The target is a plasmid stabilization protein from Planctomycetia.

Target sequence: MKPTTLHEDAEAELCQALEYYAGQRPGLDGEFRREFEEALKRIRENPLTYAVEDDDGVRYCPLRRFPYTLVYVDLNDCVWVAAMAHQHRRPRYWAIRRPSV

Starting minibinder sequence: MMTPKEIAEKAAKNEGKDYREFELAEGVELALEKMGDDVWVSFEDKNMEDQITVPIEDAEKEFKKFFMRFGLSAKEAEDLAKVLVAIVLQ

Backbone model:
């Protein structure tokens, strides 16, 4: 399995989601983190599980119990996560983001 | 399955929070989140899981259609949709 890498803004979005759900109910942040990690495992094991929906190679892995979508690209050397996108955000707001180096 | 009254009672204990979740029956899970003028719901049973986001003003109609896809009767789906919208509008 090749490594996963998150854009720094995707990391920030994950942290913001964890803080939000911790405020909603004790332990809910742990449930969110578990779903995130399970989603990462799915895309690492088979990056092609979710179809590309546009011509840009971007794939979408929605979480089951939370209104968030893991936005990723299957690169040669890694699975790159562009966003942990809340579904209320404008479509493709992450589109300017690029992998490091 | 939890009745609409039981759902409303559980929601009252969590007043002031935007995210709510319910175990409606063994293996039947529902989550609900108010998102400004929109609302999101997810539903999961043994066979499938799905989610939608809709404007709150359309939620009763859209939730009814959504729950019927999981096999709820029109009456059951309508009653569930109404209680969820009432929770969101509090």
């Amino acid at each position: 399995m090749k490594p996963t890498t998150l854009h720094e803004d995707a990391e920030a979005e994950l942290c913001q989601a964890l803080e939000y759900y911790a405020g909603q109910r004790p332990g809910l942040d742990g449930e969110f983190r578990r779903e995130f990690e399970e989603a990462l495992k799915r895309i690492r094991e088979n990056p092609l599980t979710y179809a590309v929906e546009d011509d840009d190679g971007v794939r979408y892995c929605p979480l089951r119990r939370f209104p968030y979508t893991l936005v990723y690209v299957d690169l040669n050397d890694c699975v790159w996560v562009a966003a942990m996108a809340h579904q209320h955000r404008r479509p493709r707001y992450w589109a300017i983001r690029r992998p490091s180096v | 399955m939890m009745t609409p009254k039981e759902i409303a009672e559980k929601a009252a204990k969590n007043e002031g929070k935007d995210y709510r979740e319910f175990e409606l029956a063994e293996g039947v899970e529902l989550a609900l989140e108010k998102m400004g003028d929109d609302v999101w719901v997810s539903f999961e049973d043994k066979n499938m899981e799905d989610q939608i986001t809709v404007p709150i003003e359309d939620a009763e109609k859209e939730f009814k259609k959504f729950f019927m896809r999981f096999g709820l009767s029109a009456k059951e789906a309508e009653d569930l949709a109404k209680v969820l919208v009432a929770i969101v509008l509090q």

None of these binders was made or assayed, so every structure and binding outcome is a computed prediction.

## Candidate 1: Lys17Asn and Trp40Glu

The first candidate combined Lys17Asn, in a binder loop, with Trp40Glu, in the third strand, and was expected to be a far weaker binder. Lys17 had hydrogen-bonded to the backbone of target Gly23 and rested against Gln24, while Trp40 had lain against target Arg65, Phe66 and Pro67. The mutant could not be placed reliably on the target. Putting a charge against that partly hydrophobic patch was plausibly costly, but neither mutation was tried alone. The starting sequence remained the working design.

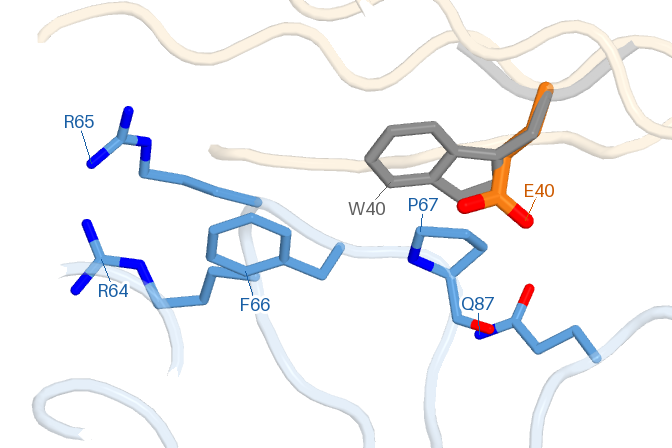
Trp40Glu overlaid on the earlier pose, with the old side chain gray, the new one orange, and target Arg64, Arg65, Phe66, Pro67 and Gln87 blue. Here and below, any dashes link polar atoms that lie close in one sampled model; the text counts only contacts that most of the models share.

## Candidate 2: Lys13Glu

Lys13Glu, a charge reversal in the binder's first helix, scored about level with the working design. Neither side chain made lasting contact with the target, which probably explains the tolerance. A salt bridge appeared between binder Glu49 and target Arg64 without evident benefit, and the mutation was not kept.

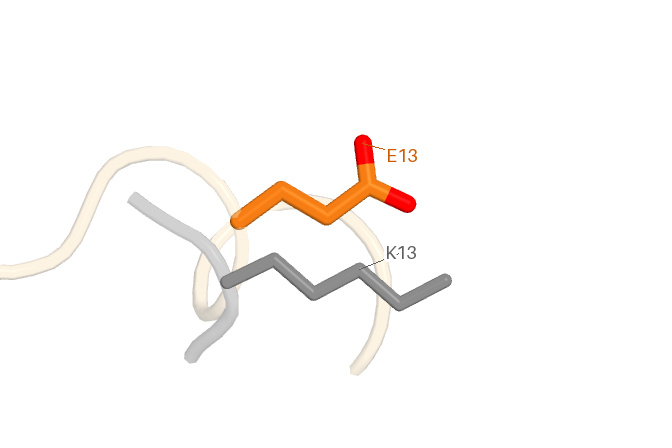
Lys13Glu, with no target residue near enough to draw.

## Candidate 3: Tyr19Asp and Asp38His

Together, Tyr19Asp in the first strand and Asp38His in the third were predicted to weaken binding greatly. Binder Tyr19 had nestled among target Tyr21, Gln24, Leu28 and Phe66, with hydrogen bonds to Gln24 and the Arg65 backbone. Binder Asp38 had touched and hydrogen-bonded to target His88. With no dependable model of the new complex, either change could have been responsible, and both were dropped.

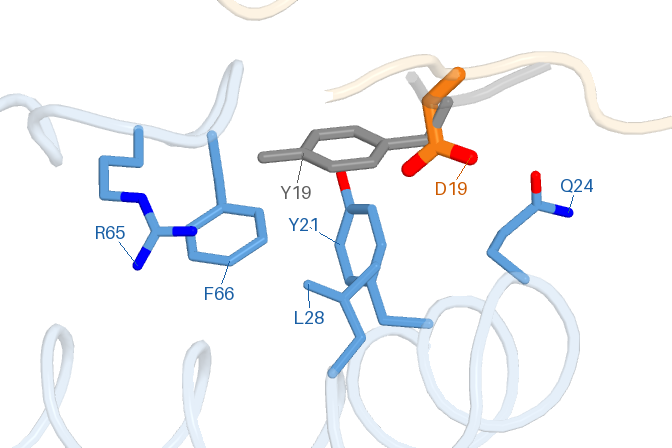
Tyr19Asp superimposed on the earlier pose, among target Tyr21, Gln24, Leu28, Arg65 and Phe66.

## Candidate 4: Glu49Ala

Glu49Ala, in the fourth strand, was expected to leave affinity essentially unchanged. The glutamate had only grazed target Arg64, and the alanine settled against that same residue. A negative charge here apparently contributed little, despite the arginine nearby. The working design kept Glu49.

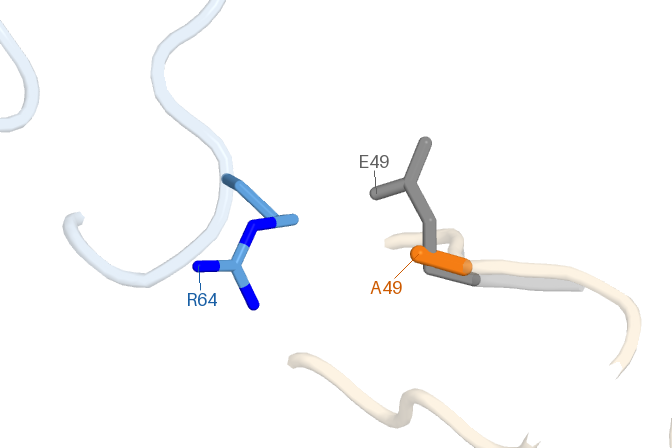
Glu49Ala beside target Arg64.

## Candidate 5: Glu33Val and Glu44Asp

Pairing Glu33Val in the second strand with Glu44Asp in the third gave a candidate that scored far below the working design. Binder Glu33 had sat against target Tyr20, Tyr21 and Pro67 and hydrogen-bonded to Tyr21 and His86; binder Glu44 had formed a salt bridge with target Arg64. Valine's side chain cannot hydrogen-bond, and aspartate has a shorter reach than glutamate. Either could have mattered, but no trustworthy binding geometry emerged, and the pair was discarded.

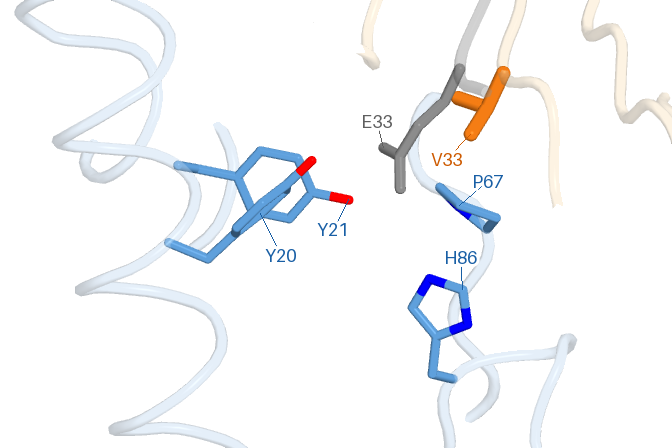
Glu33Val with target Tyr20, Tyr21, Pro67 and His86.

## Candidate 6: Glu44Pro and Glu49Arg

The strand mutations Glu44Pro and Glu49Arg were expected to hurt and were not retained. Binder Pro44 leaned on target Arg64 and Arg65 in place of the salt bridge, and Arg49 lost the glutamate's faint contact with target Arg64. Binder Ser42 gained a hydrogen bond to that arginine's backbone. Poorer charge complementarity may have outweighed this gain, and proline also tends to disrupt strands because it lacks a backbone amide hydrogen.

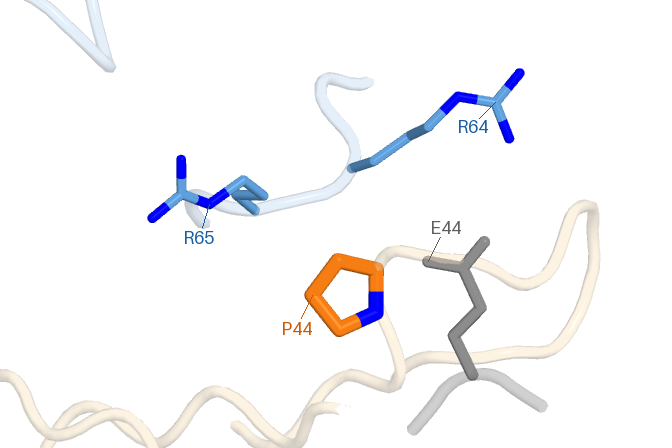
Glu44Pro near target Arg64 and Arg65, with the old binder overlaid on the new pose.

## Candidate 7: Tyr19Asp

On its own, Tyr19Asp was expected to reduce affinity sharply, and it was rejected. Again no convincing complex was found, so this mutation could produce a large loss without Asp38His. A short, charged aspartate is presumably a poor substitute for a ring fitted among target Tyr21, Leu28 and Phe66, since it fills less space and is costly to remove from water.

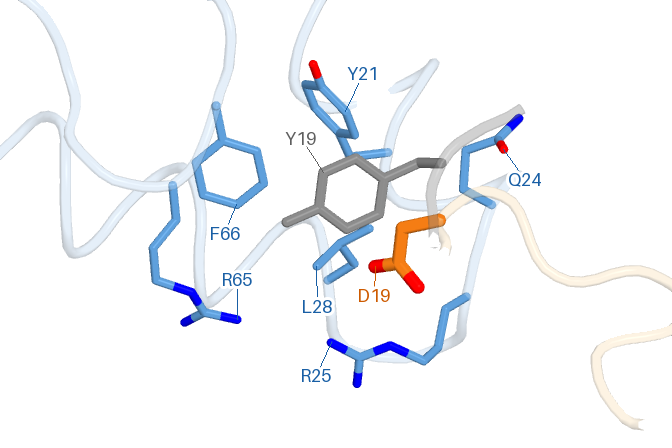
Tyr19Asp laid over the earlier pose, with target Tyr21, Gln24, Arg25, Leu28, Arg65 and Phe66.

## Candidate 8: Lys17Arg and Glu33Tyr

With Lys17Arg in the loop and Glu33Tyr in the second strand, the candidate scored far below the working design and was set aside. Its placement was too uncertain to assign contacts. Arginine preserved the charge of the lysine that had met target Gly23 and Gln24, whereas a bulky tyrosine may not have fitted where glutamate linked target Tyr21 and His86. The paired change left that suspicion unconfirmed.

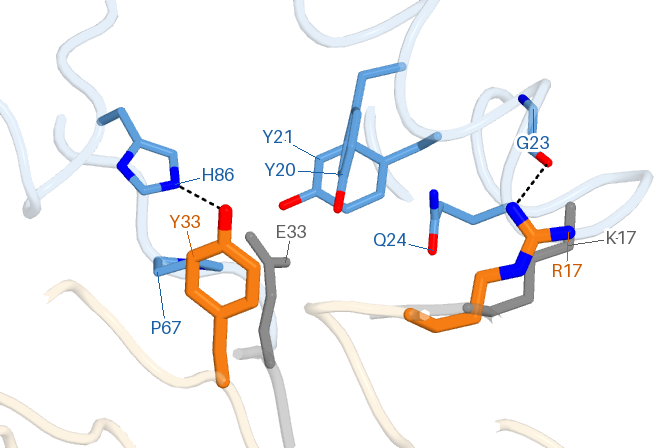
Glu33Tyr and Lys17Arg with target Tyr20, Tyr21, Gly23, Gln24, Pro67 and His86.

## Candidate 9: Ser42Trp

Ser42Trp, in the third strand, was predicted to strengthen binding and became part of the working design. The serine had scarcely reached target Arg64 and Arg65, whereas the tryptophan lay against Arg65. A broad indole ring can cover an arginine's aliphatic stem and interact favorably with its charge, which may explain the gain.

Elsewhere, binder Tyr19 gained a hydrogen bond to target Arg65, and binder Glu21 settled against target Arg25. Target Gln24 lost its contact with binder Lys17 and its hydrogen bonds to the backbone of binder Asp18 and Tyr19.

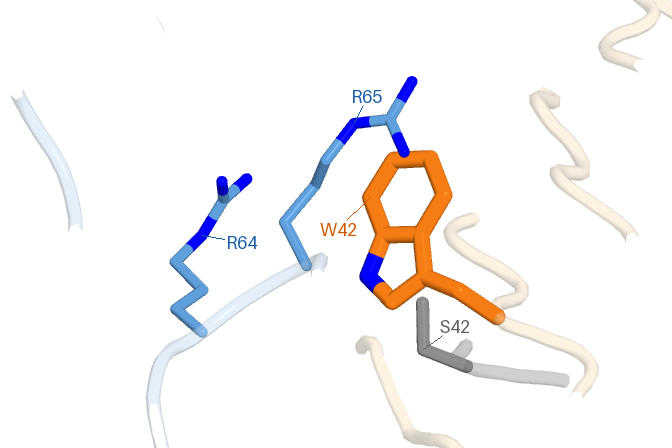
Ser42Trp beside target Arg64 and Arg65.

## Candidate 10: Asp38Glu and Glu49Pro

Adding Asp38Glu and Glu49Pro to the new working design was expected to reduce affinity greatly, so neither was kept. Binder Glu38 preserved the hydrogen bond to target His88 and also pressed against it, while Pro49 gave up the contact that Glu49 now made with target Arg64. Among other shifts, binder Gln51 lost its hydrogen bond to the backbone of target Leu63. Since alanine had been tolerated at position 49, proline distorting the fourth strand was a reasonable guess, though Asp38Glu could not be cleared.

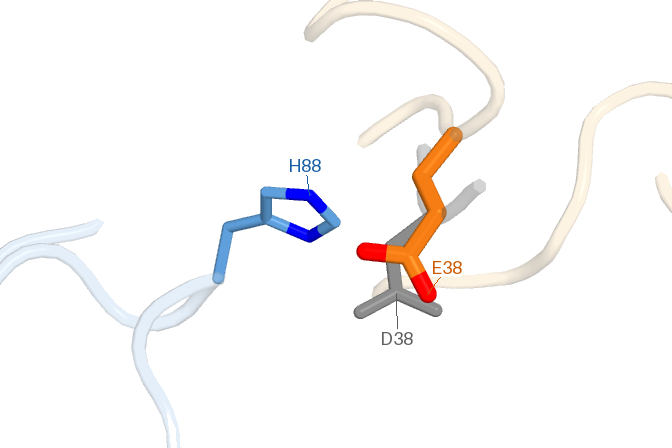
Asp38Glu next to target His88.

## Candidate 11: Asn14Thr

Asn14Thr, in the first helix, made no appreciable difference to predicted binding. Neither asparagine nor threonine engaged the target consistently, as with neighboring binder position 13. The working design stayed unchanged.

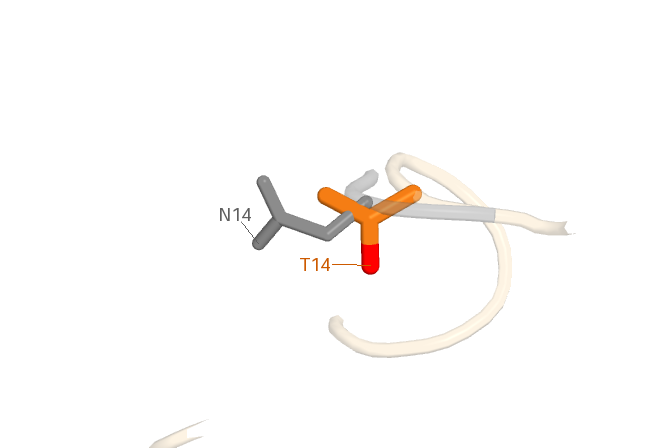
Asn14Thr, with no target residue within drawing distance.

## Candidate 12: Tyr19Phe

Tyr19Phe, which removed a hydroxyl from the first strand, was expected to give a weaker binder. The ring still lay against target Tyr21, Gln24 and Leu28 and also reached Phe66, but the hydrogen bond to target Arg65 disappeared. Binder Asp38 lost its bond to target His88 as well. The loss was milder than with aspartate, suggesting that ring and hydroxyl both contributed. Tyr19 stayed.

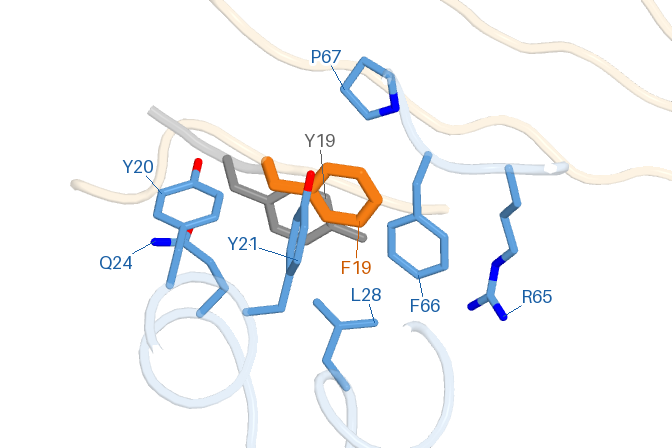
Tyr19Phe among target Tyr20, Tyr21, Gln24, Leu28, Arg65, Phe66 and Pro67.

## Candidate 13: Glu33Leu

The second-strand mutation Glu33Leu scored below the working design and was not adopted. Leucine kept contact with target Tyr20 and added Pro67, but could not replace the hydrogen bonds to target Tyr21 and His86. The salt bridge from binder Glu44 to target Arg64 also vanished, although binder Asp18 and Tyr19 gained hydrogen bonds. This site seemed to prefer glutamate's carboxylate, consistent with the paired candidates carrying valine or tyrosine here.

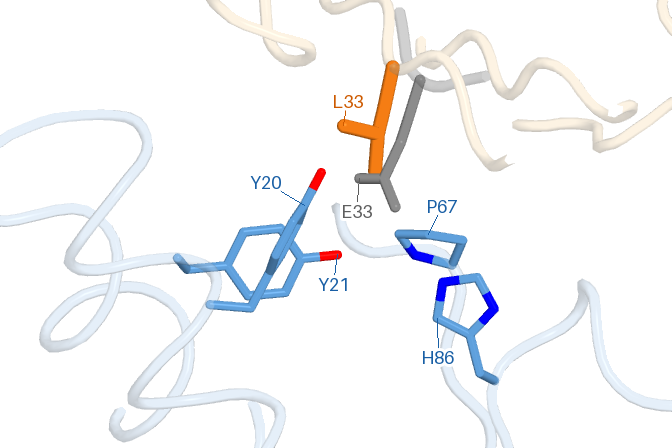
Glu33Leu facing target Tyr20, Tyr21, Pro67 and His86.

## Candidate 14: Glu21Leu and Met35Leu

Glu21Leu in the first strand and Met35Leu in the second were jointly predicted to weaken binding. Binder Glu21 had formed salt bridges with target Arg25 and Arg65, whereas leucine merely brushed Arg25. Binder Leu35 reproduced methionine's contacts with target Pro67, His86 and His88. Leaving target Arg25 without this polar partner therefore seemed the likelier cause, although contacts also shifted around binder Lys17 and Tyr19. Both mutations were left behind.

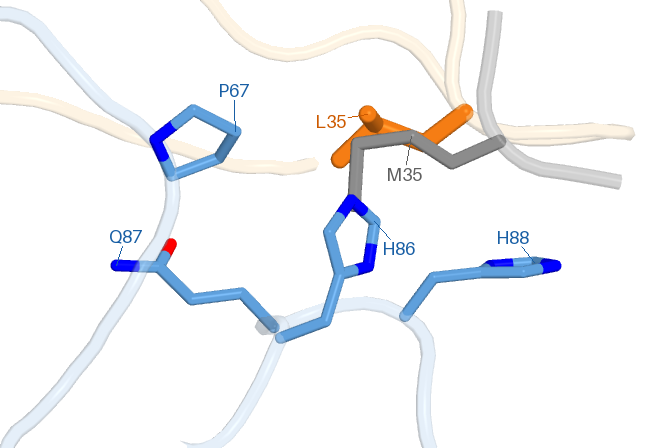
Met35Leu with target Pro67, His86, Gln87 and His88.

## Candidate 15: Asp18Trp and Glu44Tyr

Asp18Trp in the loop, combined with Glu44Tyr in the third strand, was expected to hurt. Despite its size, binder Trp18 only skimmed target Tyr20, as aspartate had. Binder Tyr44 forfeited the salt bridge to target Arg64 without finding another stable contact, and binder Lys17 lost its bond to the target Gly23 backbone. The added bulk apparently offered nothing to offset these losses, and the pair was dropped.

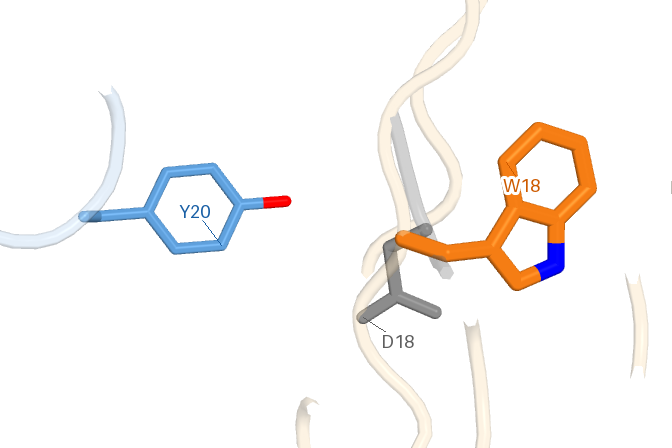
Asp18Trp near target Tyr20.

## Candidate 16: Arg20Tyr and Glu21Ser

Arg20Tyr and Glu21Ser, neighbors in the binder's first strand, were together expected to enhance affinity, and both entered the working design. Binder position 20 had no persistent target contact before or after. Ser21 replaced the salt bridges to target Arg25 and Arg65 with a hydrogen bond to Arg25, retaining a polar link that leucine could not make.

Binder Lys17 and the backbone of Asp18 and Tyr19 regained their interactions with target Gln24, while others lapsed, including the bond from binder Gln51 to target Leu63. A smaller side chain may have let this segment settle more comfortably, but the contacts did not clearly explain the gain, and neither mutation could be credited alone.

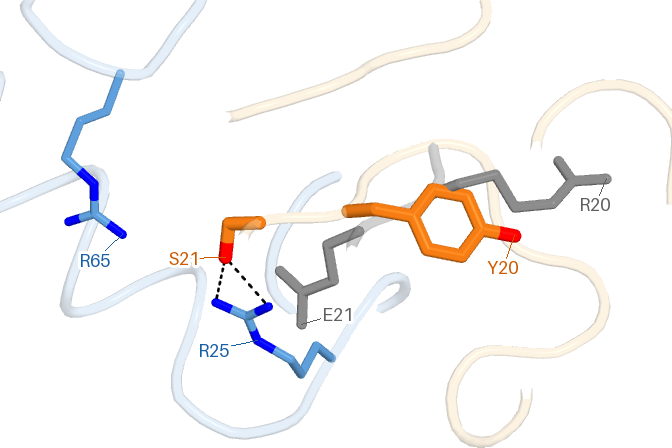
Glu21Ser and Arg20Tyr with target Arg25 and Arg65.

## Candidate 17: Glu57Lys

Glu57Lys, in the second helix, scored on a par with the working design and was not carried forward. Neither residue held any sustained contact with the target. The hydrogen bond from binder Glu33 to target His86 was absent in this model, with no apparent penalty.

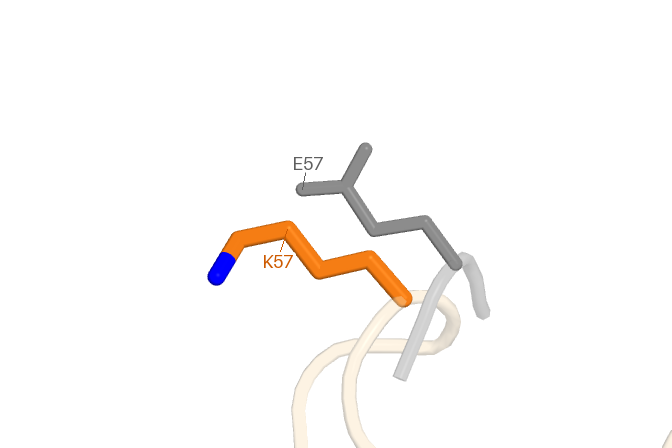
Glu57Lys, with no target residue close enough to show.

## The final design and what the target favors

The best design was candidate 16, carrying Arg20Tyr, Glu21Ser and Ser42Trp. It was expected to be a far stronger binder than the starting sequence, and its interface was modelled with confidence.

Final sequence: MMTPKEIAEKAAKNEGKDYYSFELAEGVELALEKMGDDVWVWFEDKNMEDQITVPIEDAEKEFKKFFMRFGLSAKEAEDLAKVLVAIVLQ

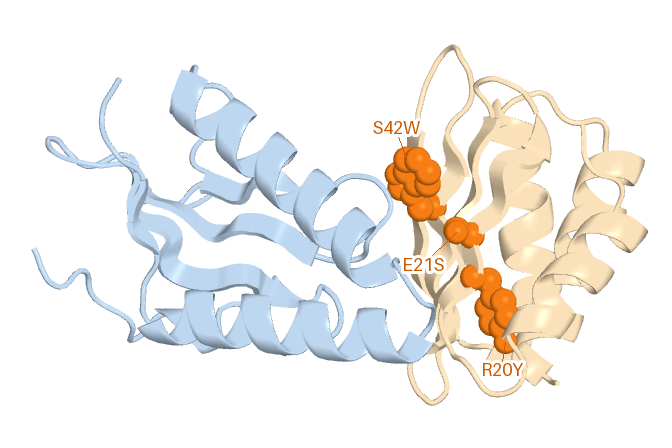
The whole final complex, with the target pale blue, the binder pale orange and side chains that differ from the start as orange spheres.

The predictions favored aromatic side chains at binder positions 19, 40 and 42. Tyr19 fitted among target Tyr21, Gln24, Leu28 and Phe66 and hydrogen-bonded to the Arg65 backbone, a role phenylalanine did not fully reproduce. Trp40 and Trp42 together covered the target stretch from Arg64 to Pro67, and Ser42Trp was the only improvement traced to a single mutation.

Around these rings, the models favored mostly polar partners. Binder Glu33 hydrogen-bonded to target Tyr21 and His86, binder Asp38 to target His88, and binder Ser21, introduced alongside Tyr20, to target Arg25. Acidic side chains met the other arginines, with binder Glu44 pairing with target Arg64 and the unvaried binder Glu29 with both Arg64 and Arg65. The binder's Lys17 and Asp18 held target Gly23 and Gln24, while its Met35 supplied a nonpolar surface for target Pro67, His86 and His88.

The predictions argued most directly against aspartate at binder position 19 and leucine at 33. Paired mutations also cautioned against a charge replacing Trp40, leucine at 21, replacing Glu44, and proline in the contacting strands. Helix positions 13, 14 and 57 offered no gain, so the favored binder relied on its strands and loop, with aromatic rings lying against the target and hydrogen-bonding or acidic side chains around them.